Designing a small binder for a YdhG-like protein

How does a helical protein grip a surface where oily and polar groups lie side by side? This site, on a YdhG-like domain-containing protein from a Bacteroidales bacterium, mixes aromatic rings with hydroxyls, amides and lysines. A binder must cover the rings without burying polar groups that have no partner.

The target sequence: MYNKSKEVDIYINSFDGDVKAKLIEIRELIIENAPLSNECISYQMPTYKGNGPIVYFGGFKNHVSLFPTSNGIEAFEEELKEYKHSKGTVQFPVSKPLPIDLIKRIVLFRVKEDLEKGALNCYSKKKKLQ

The 86-residue starting binder: MSEEERREILDRVIRRMIEEGKLSDDDLDDVIEVLIEVEEKYKEEEALDDLVKALMRAKSVREQVRLLKFLKDSPEPENIRRLLER

All structures here are computed, and so is every verdict on whether binding rises, falls or holds. Each variant carries two swaps and is compared with the parent, the best design up to that point. Residues named below with numbers up to 41 are the binder's, and higher numbers are the target's.

1. Glu33Arg with Glu40Lys: keep or toss? On the binder's second helix, Glu33 hydrogen-bonds to the target's Ser86 and Thr89 and rests against Gly88, while Glu40 grazes Thr69 and Lys117. Toss; predicted binding worsens. Arg33 keeps Ser86 and Gly88 but loses Thr89, and Lys40 only brushes Thr69 and Asn71. Positive charges probably suit this lysine-bearing surface poorly.

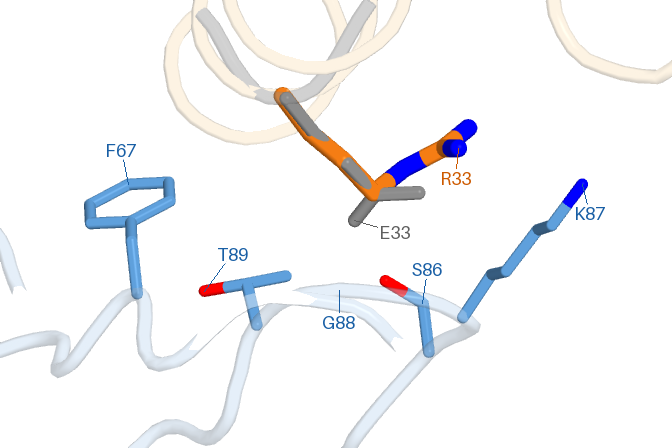
Glu33Arg beside the target's Ser86, Gly88 and Thr89, with the old side chain gray, the new one orange and target residues blue. The close-ups each come from a single predicted structure, whose polar contacts are dashed; the text goes by what most predictions agree on, which may be fewer bonds.

2. Is binding lost with Glu33Ser and Glu40Asp, which shorten those same glutamates by the Ser86 loop and Thr69? No, the model predicts a gain, and this variant becomes the parent. Ser33 nestles against Phe67, Gly88 and Thr89, and Asp40 meets Thr69. The binder's Glu37 gains a hydrogen bond to Ser70, and Lys41 bonds to Ser70 and Asn71. Shorter side chains may let the helix settle closer.

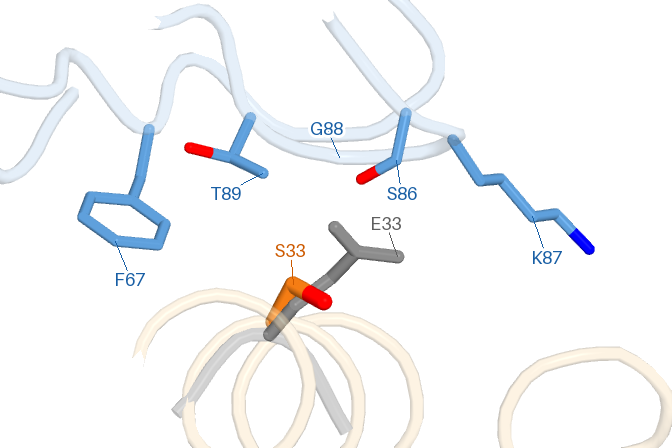
Glu33Ser with the target's Phe67, Gly88 and Thr89.

3. Asp11, on the first helix, skims Tyr43 and Gln44, and Leu35 leans on Tyr43. What is the net effect of Asp11Tyr with Leu35Phe? A large predicted loss. Tyr11 hydrogen-bonds to Gln44 and Phe35 still meets Tyr43, but the binder's Glu37 loses its salt bridge to Lys87. The added rings may crowd the Tyr43 loop.

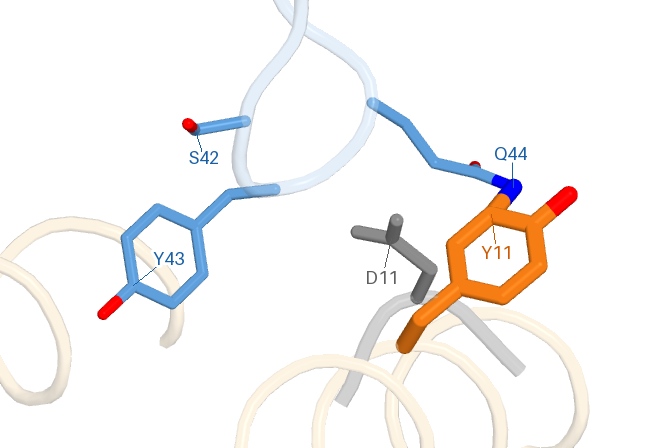
Asp11Tyr near the target's Tyr43 and Gln44.

4. Ile36 sits among the rings of Tyr43, Tyr56 and Phe67, and Glu39 hydrogen-bonds to Tyr43. Would Ile36Met with Glu39Arg make a stronger or weaker binder? Much weaker, by prediction. Met36 loses Tyr43, and Arg39 trades its hydrogen bond for contact with Pro53, close to the positive Lys49. The binder shifts, pulling its Ile14 off Tyr43 and Gln44. Charge repulsion plausibly contributes.

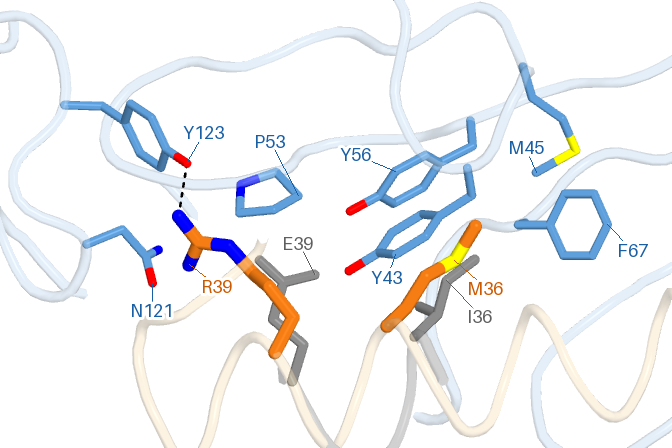
Ile36Met and Glu39Arg among the target's Tyr43, Pro53, Tyr56 and Phe67.

5. Asp29Glu with Glu39Asp: good idea or bad? Asp29 touches Phe60 and hydrogen-bonds to His63, Ser65 and Gln91 on the target's strands, while Glu39 bonds to Tyr43. Neither, really; computed binding holds about steady, and the parent stays. Both acids keep their bonds, which probably explains the tolerance. Glu29 also reaches Phe67, though the binder's Ile32 and Ser33 lose that ring.

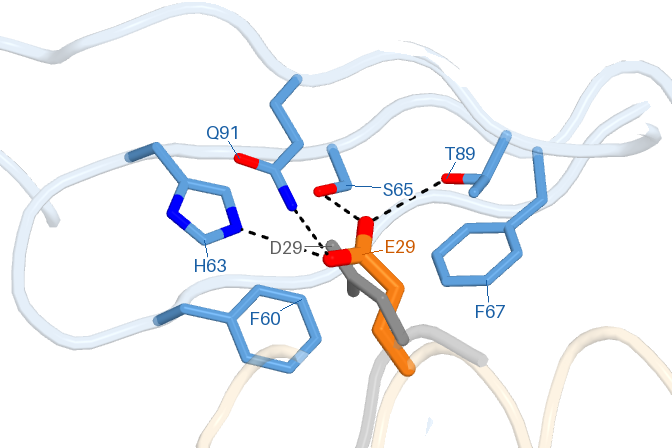
Asp29Glu with the target's Phe60, His63, Ser65, Phe67 and Gln91.

6. Asp25 lies against Phe60 and His63 and hydrogen-bonds to the backbone of Lys61; Glu39 holds Tyr43. Keep or toss Asp25His with Glu39Met? Toss; modelled binding falls sharply. His25 touches Phe60 and Lys61 without the backbone bond, and Met39 hardly reaches Tyr43. The binder's Asp26 and Glu37 lose hydrogen bonds too, suggesting a looser grip along the helix.

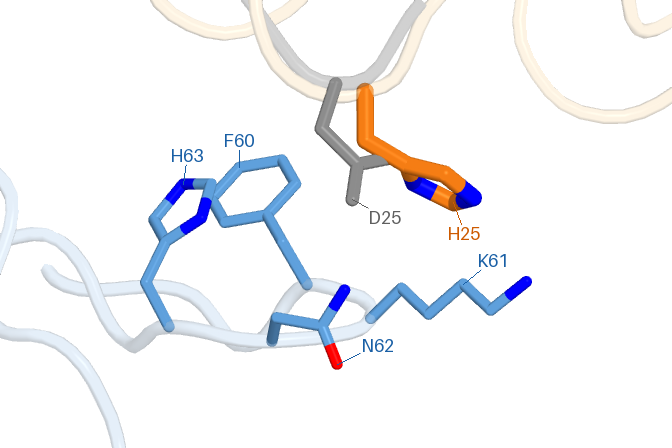
Asp25His near the target's Phe60, Lys61 and His63.

7. Is binding lost with Asp11Thr and Asp25Gln, which replace the acids beside Gln44 and the Lys61 backbone? Yes, a steep decline is predicted. Thr11 only brushes Gln44. Gln25 stays against Phe60 and His63 without the backbone bond, and the Glu37 salt bridge to Lys87 disappears. Removing negative charge or lengthening residue 25 could each be responsible.

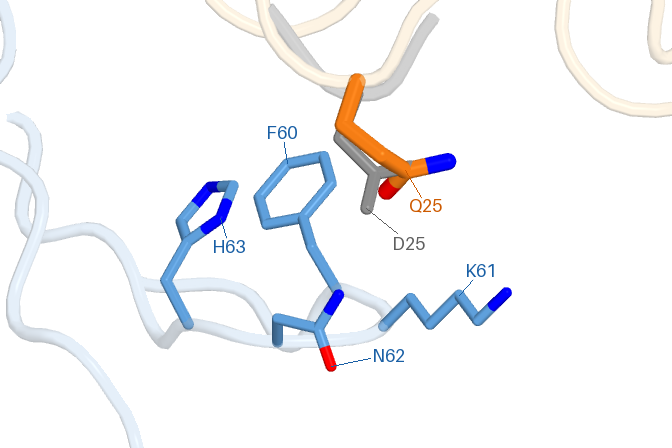
Asp25Gln beside the target's Phe60, Lys61 and His63.

8. Glu3 has no lasting target contact, whereas Asp29 bonds to His63, Ser65 and Gln91. What is the net effect of Glu3Ala with Asp29Tyr? A heavy loss in computed binding. Ala3 remains out of contact. Tyr29 spreads across Phe60 and Phe67 and bonds to Thr89, but gives up the aspartate's hydrogen bonds. Broader contact apparently cannot replace a well-paired carboxylate.

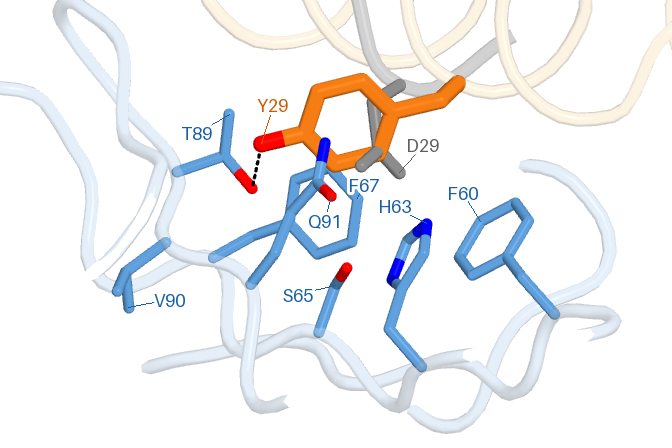
Asp29Tyr among the target's Phe60, Ser65, Phe67, Thr89 and Gln91.

9. Would Asp25Ser with Asp30Glu bind more strongly or more weakly, given that Asp25 bonds to the Lys61 backbone and Asp30 grazes Ser86? Neither; the prediction is comparable, and the parent is retained. Ser25 touches only Phe60, and Glu30 finds no steady partner. The backbone bond and the charge at 25 thus seem dispensable, so bulk may better explain the histidine and glutamine results.

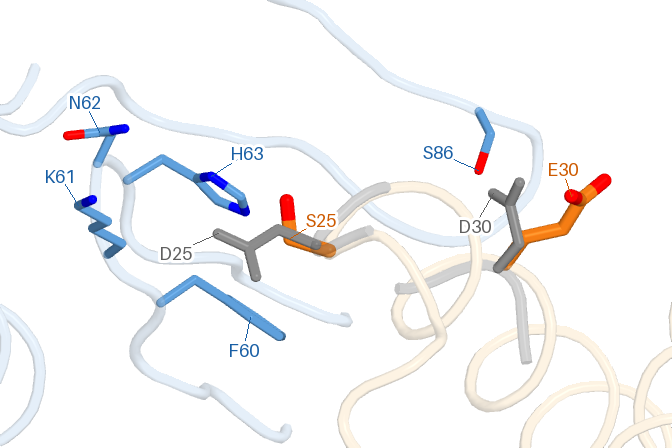
Asp25Ser and Asp30Glu with the target's Phe60, Lys61 and Ser86.

10. Glu3Leu with Ile36Leu: good idea or bad? Glu3 is away from the interface, and Ile36 lies between Tyr43, Tyr56 and Phe67. Bad idea; predicted binding drops. Leu3 contacts nothing steadily, and Leu36 meets the same rings. The binder's Lys41 loses its bond to Asn71, while the first helix gains contacts. Isoleucine's branching may fit better, but the contacts do not settle the cause.

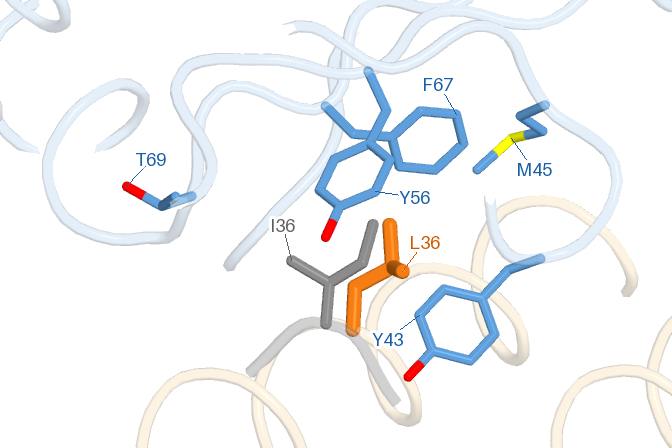
Ile36Leu among the target's Tyr43, Tyr56 and Phe67.

11. Leu35 and Glu39 both engage Tyr43, by nonpolar contact and a hydrogen bond respectively. Keep or toss Leu35Met with Glu39Ile? Toss; binding is expected to worsen. Met35 makes only glancing contact, and Ile39 touches the tyrosine but cannot hydrogen-bond through its side chain. Ile36 loses Tyr43 as well, and Glu37 loses Lys87. This tyrosine seems to favor a polar partner alongside nonpolar ones.

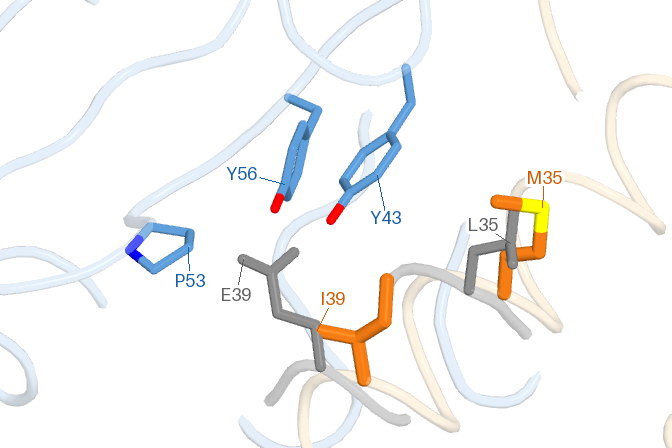
Glu39Ile and Leu35Met around the target's Tyr43, with Pro53 and Tyr56.

12. Asp29 bonds to His63, Ser65 and Gln91, and Ile32 covers Met45 and Phe67. Is binding lost with Asp29Leu and Ile32Thr? Yes, it declines in the model. Leu29 lies against Phe60, Phe67 and Gln91 with no hydrogen bonds, and Thr32 keeps the isoleucine's neighbors. The pair probably mismatches both spots, putting hydrocarbon by polar groups and a hydroxyl on an oily patch.

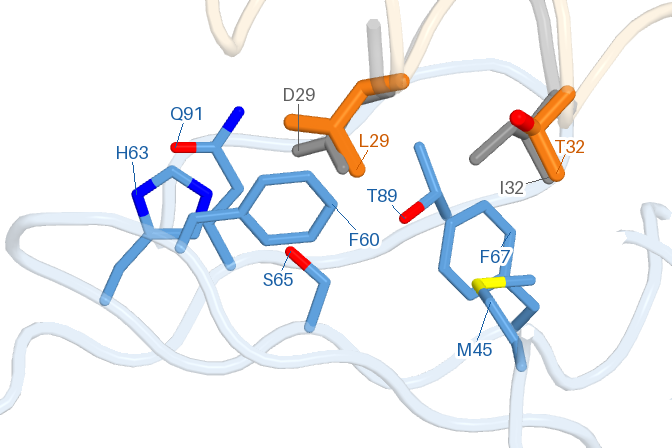
Asp29Leu and Ile32Thr with the target's Met45, His63, Ser65, Phe67 and Gln91.

13. What is the net effect of Ile36Lys with Glu37Ser, where Ile36 fills the aromatic cluster and Glu37 binds Ser70 and Lys87? A severe predicted loss. The model cannot place this binder reliably, so no new contacts can be described. Burying a charge among rings is likely costly, and serine cannot form the salt bridge.

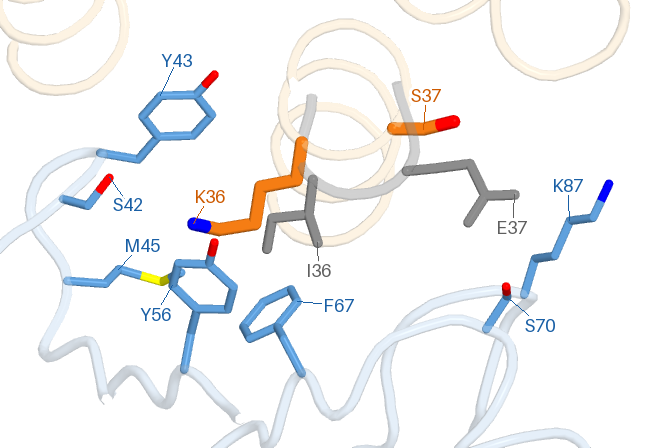
Ile36Lys and Glu37Ser with the target's Tyr43, Tyr56, Phe67, Ser70 and Lys87.

14. Leu35 rests on Tyr43, and Ile36 on Tyr43, Tyr56 and Phe67. Is the Leu35Gln, Ile36Pro variant stronger or weaker? Far weaker, as computed. The binder docks differently, with Gln35 hydrogen-bonded to Tyr43 and Pro36 making no lasting contact. Proline lacks the backbone hydrogen that a helix needs, so it may distort the main binding helix.

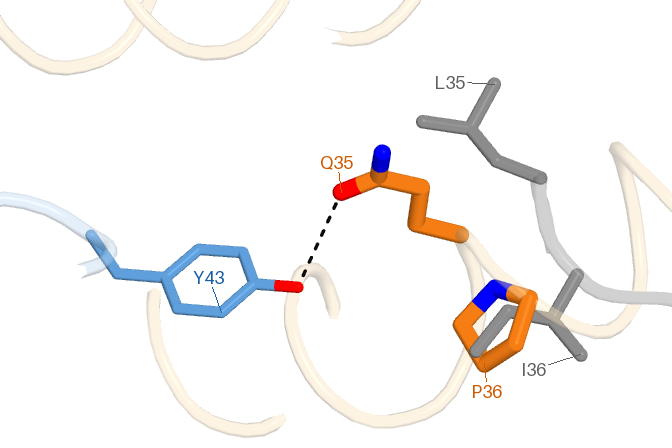
Ile36Pro and Leu35Gln near the target's Tyr43, with the old binder laid onto the new pose.

15. Arg15 brushes Gln44, while Asp26 forms a salt bridge with Lys84 and a hydrogen bond with Gln91. Are Arg15Leu and Asp26Asn a good idea or a bad one? Neither; predicted affinity is about level, so the parent stands. Leu15 settles against Gln44, and Asn26 hydrogen-bonds to both Lys84 and Gln91. A neutral amide appears sufficient, unless gains along the first helix mask a cost.

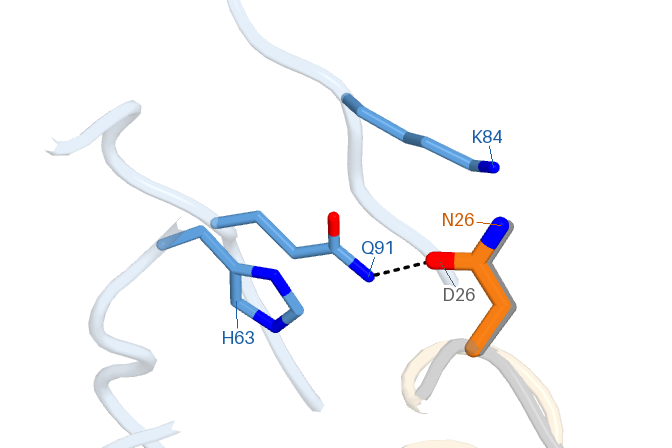
Asp26Asn with the target's Lys84 and Gln91.

16. Arg7Leu with Glu39Lys: keep or toss? Arg7 lies near the like-charged Lys49, and Glu39 bonds to Tyr43. Toss; modelled binding is much worse. Leu7 has no steady contact, and Lys39 merely skims Tyr43 and Pro53. The binder slides and Ile14 leaves Tyr43 and Gln44, as with Arg39, which suggests that a positive charge at 39 is the problem.

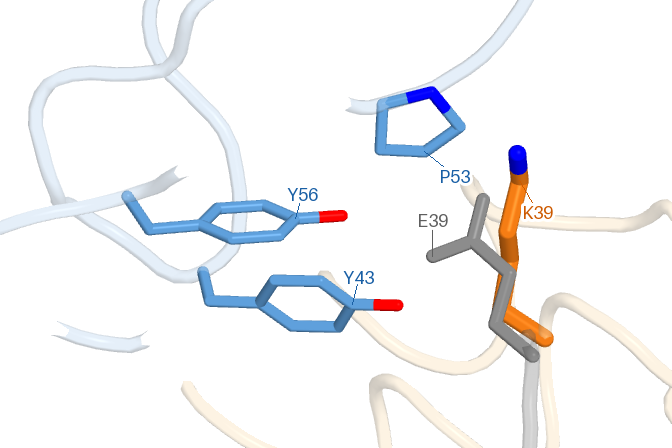
Glu39Lys near the target's Tyr43, Pro53 and Tyr56.

17. Is binding lost with Asp11Gln and Leu35Tyr, given that Asp11 grazes Tyr43 and Gln44 and Leu35 lies on Tyr43? Yes, the predicted fall is large. Gln11 bonds to Gln44 and Tyr35 meets Tyr43, but Ile36 loses that ring and Glu37 loses Lys87. As in variant 3, a ring at 35 may crowd the site, although every variant replacing Asp11 also fares badly.

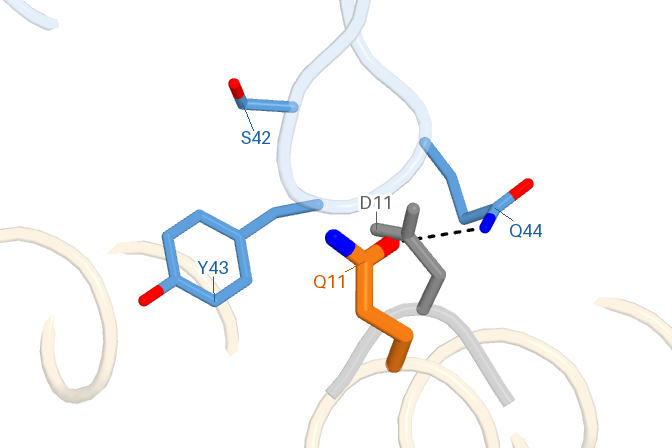
Asp11Gln beside the target's Tyr43 and Gln44.

18. Ile14 lies against Tyr43 and Gln44, and Asp40 against Thr69. What is the net effect of Ile14Arg with Asp40Tyr? A large loss, by computation. Arg14 adds a hydrogen bond to the Tyr43 backbone and Tyr40 adds one to Arg110, while Glu37 draws onto Ser70 but loses Lys87. These contacts explain little; the shift toward positive charge may outweigh the new bonds.

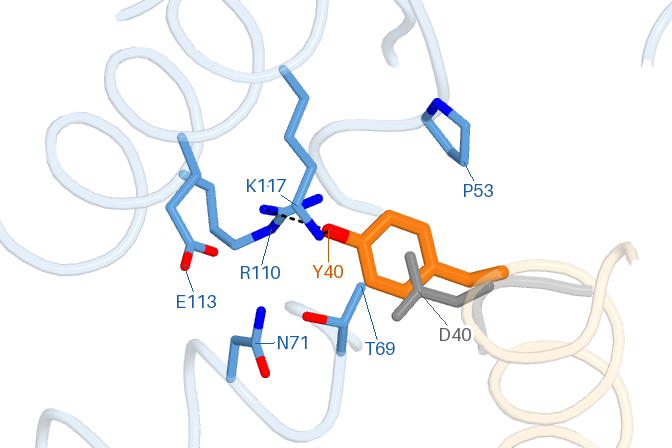
Asp40Tyr with the target's Thr69, Arg110 and Lys117.

19. Glu8 makes no steady target contact, and Asp29 touches Phe60 and bonds to His63, Ser65 and Gln91. Would Glu8Arg with Asp29Glu be stronger or weaker? Stronger, by prediction, and it becomes the parent. Arg8 stays out of contact. Glu29 keeps the aspartate's partners, adds a hydrogen bond to Thr89 and reaches Phe67, while Ile32 gains Tyr43. The longer reach may help, but Asp29Glu gave no net gain alongside Glu39Asp, so neither swap can take sole credit.

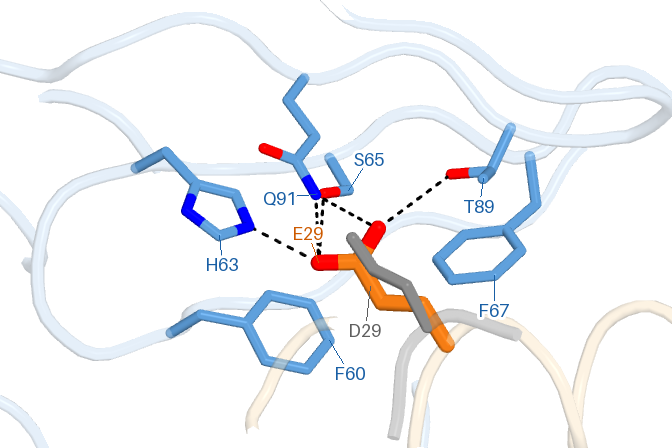
Asp29Glu among the target's His63, Ser65, Phe67, Thr89 and Gln91.

Variant 19 is the best design overall, carrying Glu8Arg, Asp29Glu, Glu33Ser and Glu40Asp. Its predicted binding is far better than that of the starting binder, and its interface is modelled with confidence.

The final sequence: MSEEERRRILDRVIRRMIEEGKLSDDDLEDVISVLIEVEDKYKEEEALDDLVKALMRAKSVREQVRLLKFLKDSPEPENIRRLLER

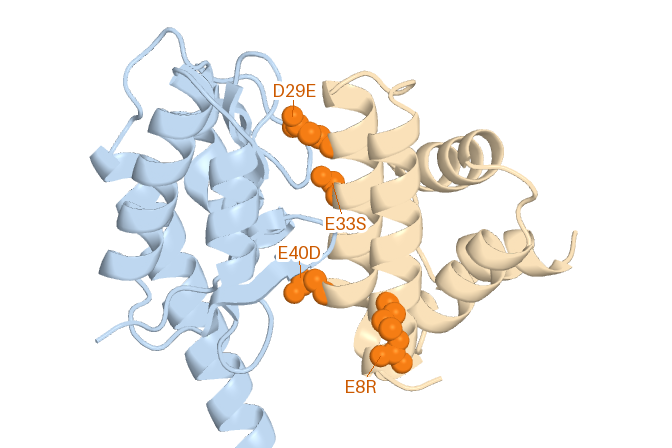
The whole final complex, with the target pale blue, the binder pale orange and side chains that differ from the start as orange spheres.

So what does this target want? The predictions favor an unbroken second helix with aliphatic side chains against the target's rings: Leu28 on Phe60, Ile32 on Tyr43, Met45 and Phe67, Leu35 on Tyr43, and Ile36 among Tyr43, Tyr56 and Phe67. From the first helix, Ile14 and Asp11 attend to the Tyr43 loop.

Around that core they favor acids: at 29 for His63, Ser65 and Gln91, at 37 for Ser70 and Lys87, at 39 for Tyr43, and at 40, where aspartate pairs with Lys117 in the final model. The binder's Lys41 bonds to Ser70 and Asn71. Small residues suit 25 and 33, and 26 accepts aspartate or asparagine.

They disfavor positive charge at 33, 36, 39 and 40, rings at 25, 29 and 35, nonpolar replacements at 29 and 39, and proline within the helix. Because the swaps come in pairs, these preferences are inferences, and several variants show that new contacts can accompany worse predicted binding.